Side-chain changes in a minibinder against NusB

A tyrosine that offered both its ring and its backbone to the binder marked this site on NusB, a bacterial transcription antitermination protein. With it came a phenylalanine, a valine and a number of charged side chains, mostly on helices.

Target sequence: MRWSSREPAVTATRRRSGRRHRGRELALRVLFELEGSAKDPEKTLLYQADDMGAAADVLAFARSLVWGTLRQLDTIEASISAASVHWRLEEIGKVERAVLRLGGYELLFEPSVPAAVVIDESVELAKAYAGGEAAGYVNGVLGHIAEQQRVGRAAQ

Starting binder, 63 residues: MNLSEKEAKKLFIKGFEKYKKEQKKKGKPLTVESLMDYLHEKEGRPKVFTLNHLDLAREKVKQ

Co-folded model of the target and the binder:
Amino acid sequence: MRWSSREPAVTATRRRSGRRHRGRELALRVLFELEGSAKDPEKTLLYQADDMGAAADVLAFARSLVWGTLRQLDTIEASISAASVHWRLEEIGKVERAVLRLGGYELLFEPSVPAAVVIDESVELAKAYAGGEAAGYVNGVLGHIAEQQRVGRAAQ
Amino acid sequence: MNLSEKEAKKLFIKGFEKYKKEQKKKGKPLTVESLMDYLHEKEGRPKVFTLNHLDLAREKVKQ
């Protein structure tokens, strides 16, 4: 009995979840490369997509994330700064900043994406790119931002 | 003082040479993504290690 041919929807869902994760990963790599540089965001997106062998839909998702983050950067950084006051980190790494900017964008400006999904994806990226201490810091800061968003939405 | 940067670059180059040998054995191409995966999974490097040497990685995989 072969059940794999009768479960295309489950397989497709798993691939799409993996592609959204790769899109966030691509966006992270772009934001990391752009910080402290004069590089063009769109050219950097294309180079990073090529580096990763990213499919067109992965690139399109990452492009949306990168440009959304850049356009809202002042607001996002204000939220990160307010939340990070509660954490004793004297040296925030470049990975942590890129992950926080990306996750902060999604929490603040993508309300249709569940906060738990954004935080879990962000923590996994921080762990893979910078390790467990970075993952813990990212979890704390994004958790704070998500709670502030929950309170703000409940008051509406 | 940039002693850790020089050591990190030396370790990156050594890791690349091991990766290159393994890819040649498997008949697989050199790509930045597979290099990053190799250094992370086989050498225990956080992925930022490769991002910190990205321009060099791009040059090395074009061989």

All structures and outcomes here came from computational prediction, and none was measured in an assay. In the starting model, the binder's second and third helices met that tyrosine, Y129, and reached across target F32 and R29 to the acidic target residues E33 and D51. Each step mutated the template, meaning the best design so far, and was judged against it.

1. H40F and L51W changed a second-helix histidine that grazed target A128 and a third-helix leucine that lay against target R29, F32 and Y129. The prediction was a large regression from the template. The variant could not be placed reliably on NusB. Tryptophan may have been too bulky, but the pairing left the cause open.

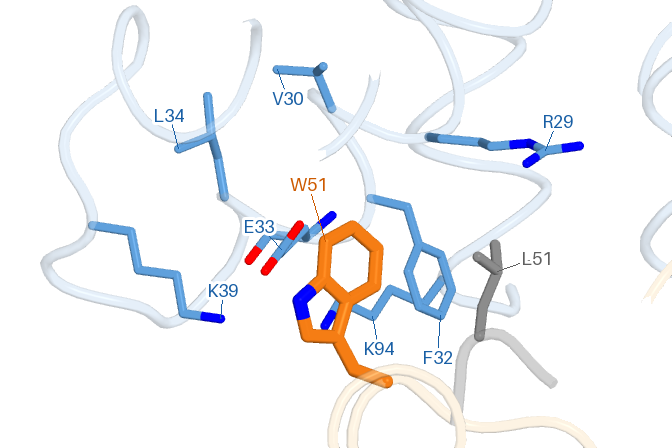
L51W overlaid on the earlier pose near target R29, F32 and E33, with the old side chain gray, the new one orange and target residues blue. These views use one predicted model apiece and draw its polar contacts as dashes; the text counts only contacts that most of the models share.

2. L51E and N52Y replaced the same leucine and its neighbor, which brushed target F32. Swapped into the template, they severely impaired predicted binding. No dependable complex emerged. Burying a carboxylate against aromatic rings was a plausible cost, although the tyrosine may have contributed.

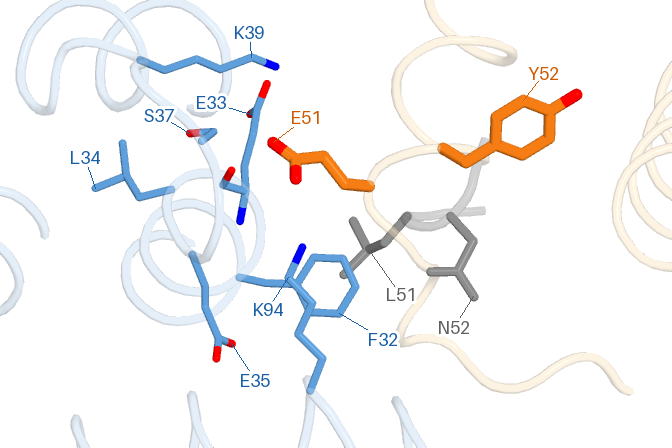
L51E and N52Y overlaid on the earlier pose near target F32, E33 and K39.

3. L51F alone put an aromatic ring where leucine had met target R29, F32 and Y129. When introduced, it greatly weakened modelled binding. The binder's position became uncertain, suggesting that hydrophobicity was not enough without the appropriate size and shape.

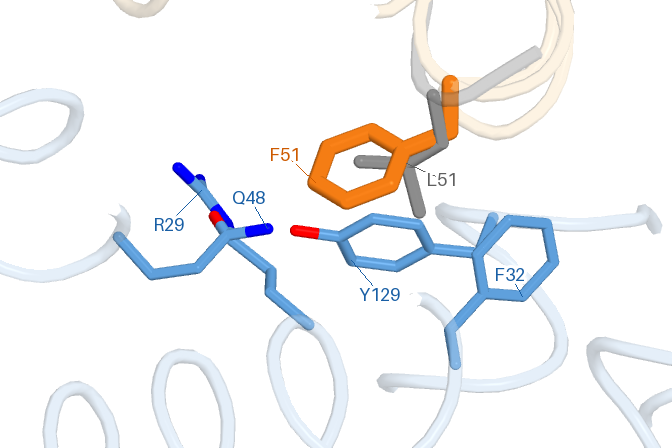
L51F with target R29, F32, Q48 and Y129.

4. E33K reversed a charge on the binder's second helix, where glutamate formed salt bridges with target R22 and R29 and sat near target E25. With lysine in the sequence, expected affinity was much lower. The backbone hydrogen bond to target D51 and the contact with target M52 survived, but both salt bridges disappeared, which probably explained the loss.

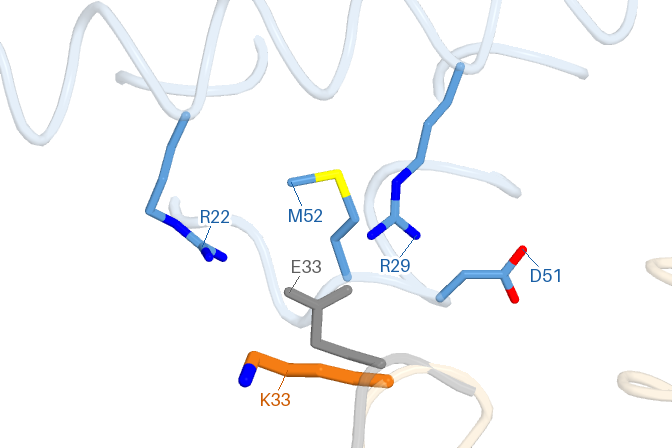
Binder E33K with target R22, R29, D51 and M52.

5. L51I exchanged the leucine beside target R29, F32 and Y129 for its isomer. The computed result fell far below the template. No trustworthy arrangement was found. Isoleucine branches closer to the backbone, so it may have fitted this surface poorly despite its equal size.

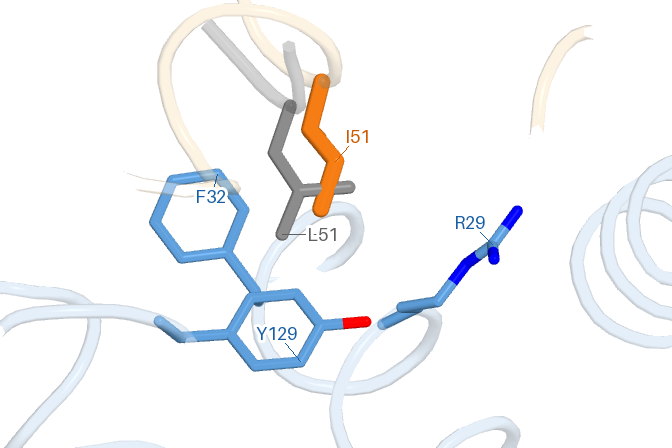
L51I with target R29, F32 and Y129.

6. M36N and H40F altered the second helix, where methionine rested on target R29 and Y129 and histidine skimmed target A128. In the template, the pair sharply reduced predicted binding. The new contacts could not be read with confidence. A polar amide may have been a poor substitute for methionine, and asparagine also tends to destabilize helices.

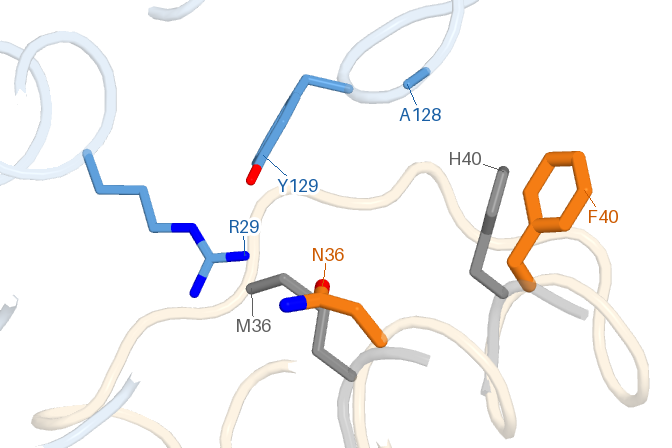
M36N and H40F overlaid on the earlier pose near target R29, A128 and Y129.

7. M36V and V48S shortened that methionine and replaced a third-helix valine that touched target F32, V95 and Y129. Introduced together, they improved predicted binding and were carried forward. Binder V36 only just reached target R29. Binder S48 gave up packing against V95 and Y129, kept the F32 contact and the backbone hydrogen bond to Y129, and added a bond from its hydroxyl to the Y129 backbone. That bond may have outweighed the lost packing, but neither mutation was tested alone.

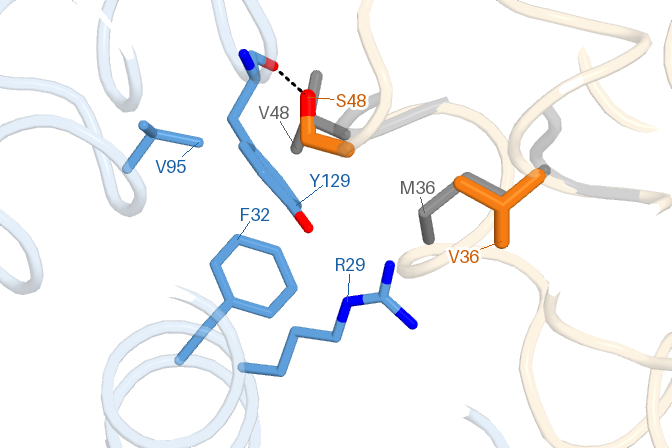
V48S and M36V with target R29, F32, V95 and Y129.

8. E33I and P46Y removed the binder glutamate paired with target R22 and R29 and a loop proline resting on target A130. Once both were present, computed affinity dropped steeply. The model gave no reliable placement. Lost charge pairing, a less constrained loop or both could have been responsible.

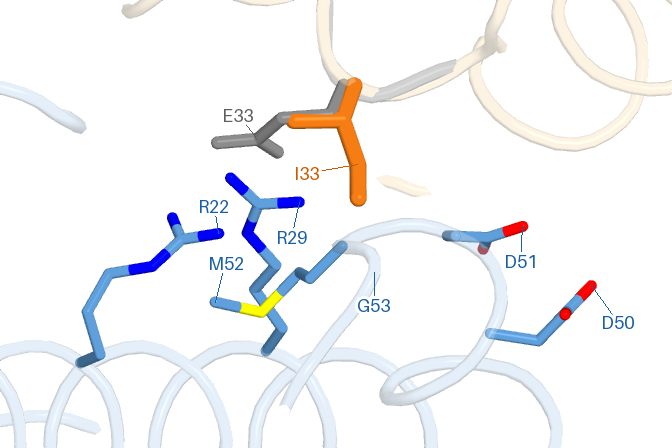
Binder E33I overlaid on the earlier pose near target R22, R29, D51 and M52.

9. L54I changed a third-helix leucine that made only glancing contact with target E33, Q48 and D51. The prediction was an improvement, and this variant became the template. Isoleucine settled against target E33. Elsewhere, binder D55 gained a salt bridge with target K39, and binder R58 met target Y47 while also nearing the like-charged K39. The new branching probably seated this part of the helix better.

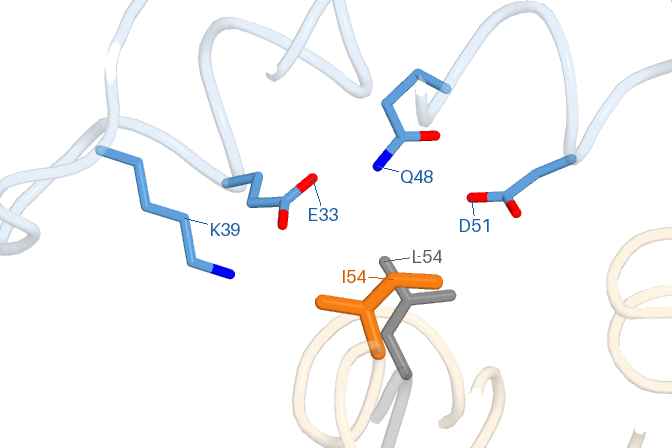
L54I with target E33, K39, Q48 and D51.

10. R58Q neutralized the third-helix arginine that formed salt bridges with target E33 and D51 and leaned on target Y47. The swap badly impaired modelled binding. Glutamine kept only the Y47 contact and the binder shifted, so that binder E33 lost its bonds to target R29 and D51, and binder P46 left target A130. The arginine's salt bridges appeared to hold the wider interface in register.

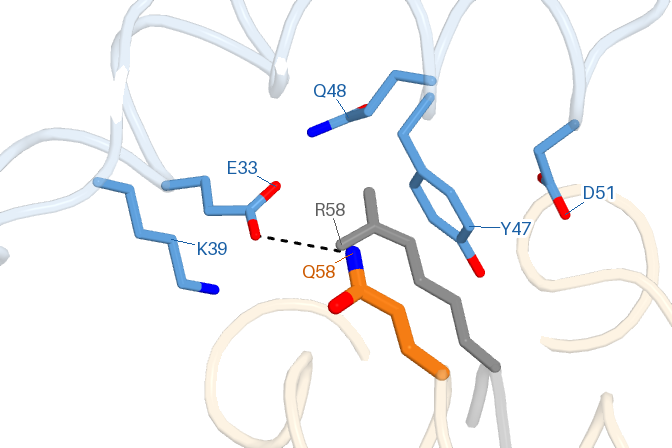
R58Q with target E33, Y47 and D51.

11. K47F replaced a third-helix lysine that paired with target E25, lay along target A128 and Y129, and shared a backbone hydrogen bond with A128. When introduced, it greatly weakened predicted binding. The complex was left poorly defined. A rigid, uncharged ring probably could not stand in for a flexible chain with a positive tip.

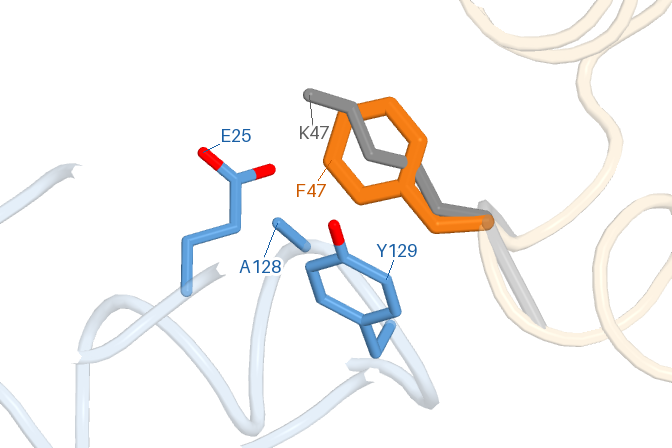
K47F overlaid on the earlier pose near target E25, A128 and Y129.

12. E33A and S48P changed the binder glutamate, by then bridged only to target R29, and the serine bonded to target Y129. With both in the sequence, expected affinity was far lower. No convincing binding mode remained. Alanine cannot form a salt bridge, and proline has neither a hydroxyl nor a backbone NH, so either could have done the damage.

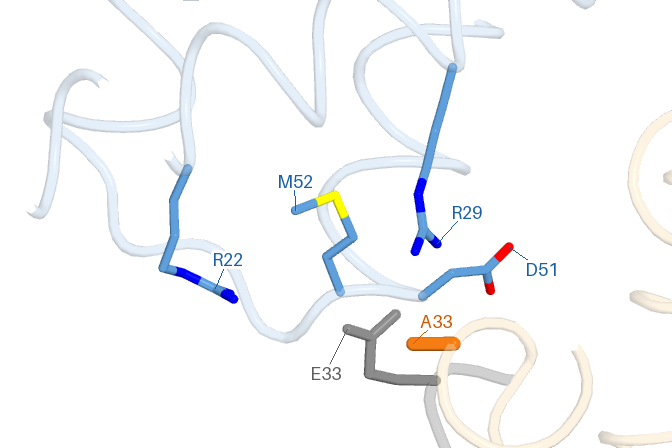
Binder E33A with target R22, R29, D51 and M52.

13. L51N put a small amide in place of the leucine against target R29, F32 and Y129. The computed outcome was a large step down from the template. The binder had no well-supported position, presumably because asparagine lacked the nonpolar surface to cover those rings.

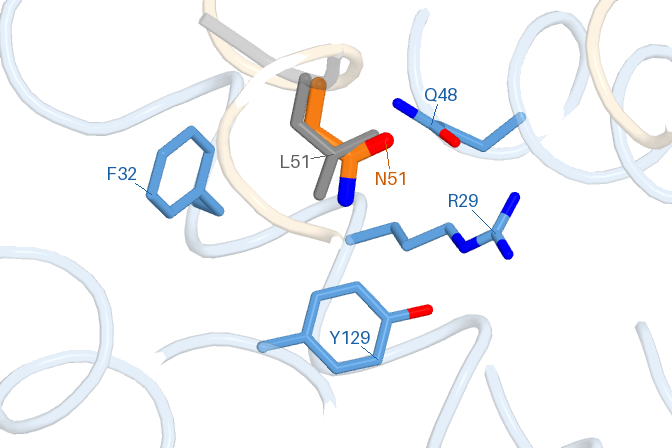
L51N overlaid on the earlier pose near target R29, F32 and Y129.

14. H40F was made alone, at a histidine that now rested against target A128. Swapped into the template, it left predicted binding about the same and was not retained. Phenylalanine made the same contact. This pointed to L51W and M36N as the likelier causes in steps 1 and 6, although those had used an earlier template.

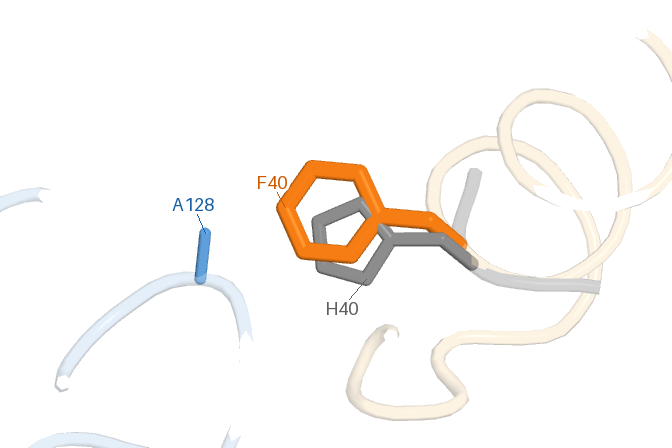
H40F with target A128.

15. R58Y substituted an aromatic side chain for the arginine paired with target E33 and D51. In this binder, it strongly impaired modelled binding. Tyrosine still touched target Y47 and D51, but both salt bridges were gone. Binder E33 lost target R29, and binder N52 lost target F32. The backbone-to-backbone bond with D51 gave way to new hydrogen bonds to that residue from the backbone of binder V32 and E33, which apparently could not compensate for the missing charge.

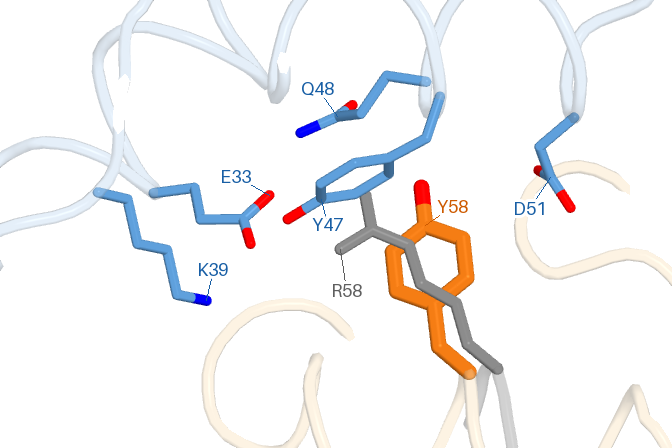
R58Y with target E33, Y47 and D51.

16. D55Y and R58H replaced the binder aspartate, which paired with target K39 near target E33, and the same arginine. Once both were in place, predicted affinity was much lower. The binder's placement was too uncertain to assign contacts. Histidine, short and mostly neutral, probably could not reproduce the arginine's salt bridges, while the share due to D55Y remained unknown.

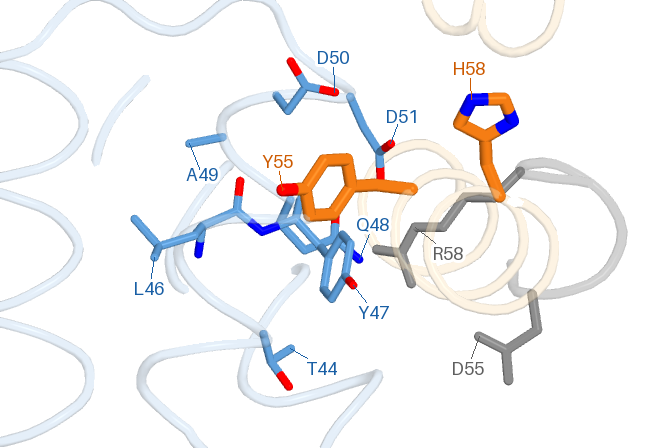
R58H and D55Y overlaid on the earlier pose near target Y47, Q48 and D51.

17. K47P and L51Y changed the lysine paired with target E25 and the leucine against target R29, F32 and Y129. The prediction was a large regression from the template. Tyrosine kept the leucine's partners and added a hydrogen bond to R29. Proline still touched target A128 and Y129 but lost the E25 salt bridge and the A128 backbone bond. Binder H40 and P46 lost their contacts, and binder E33 traded its backbone bond with target D51 for simple packing. These losses likely outweighed the new bond, though the two mutations could not be separated.

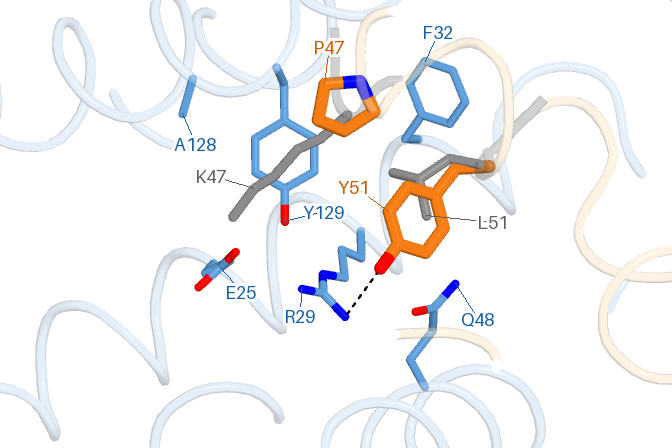
L51Y and K47P with target E25, R29, F32, A128 and Y129.

The best design was the template from step 9, which carried M36V, V48S and L54I. It was predicted to bind far better than the start, with a confidently modelled interface.

Final sequence: MNLSEKEAKKLFIKGFEKYKKEQKKKGKPLTVESLVDYLHEKEGRPKSFTLNHIDLAREKVKQ

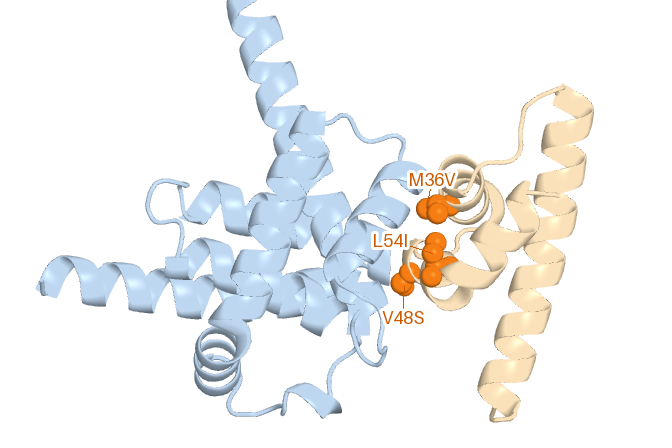
The final complex, with NusB pale blue, the binder pale orange and the side chains that differ from the start as orange spheres.

Against NusB, the predictions favored a closely fitted nonpolar center with complementary charges around it. At binder position 51, facing target R29, F32 and Y129, they favored leucine. Phenylalanine, isoleucine and asparagine each fared far worse alone, as did tryptophan, glutamate and tyrosine in paired mutations. The preferred charges were binder E33 opposite target R29, binder K47 opposite target E25, and binder R58 opposite target E33 and D51.

The predicted gains came from modest changes beside these anchors: isoleucine at binder position 54 against target E33, and serine at 48, bonded to the target Y129 backbone and introduced together with valine at 36. Binder position 40 accepted either histidine or phenylalanine. The better models also preserved backbone hydrogen bonds to target D51, A128 and Y129. The predictions argued against reshaping binder L51, against neutralizing or reversing the anchoring charges and, less certainly because it was never tested alone, against proline at binder position 47 or 48.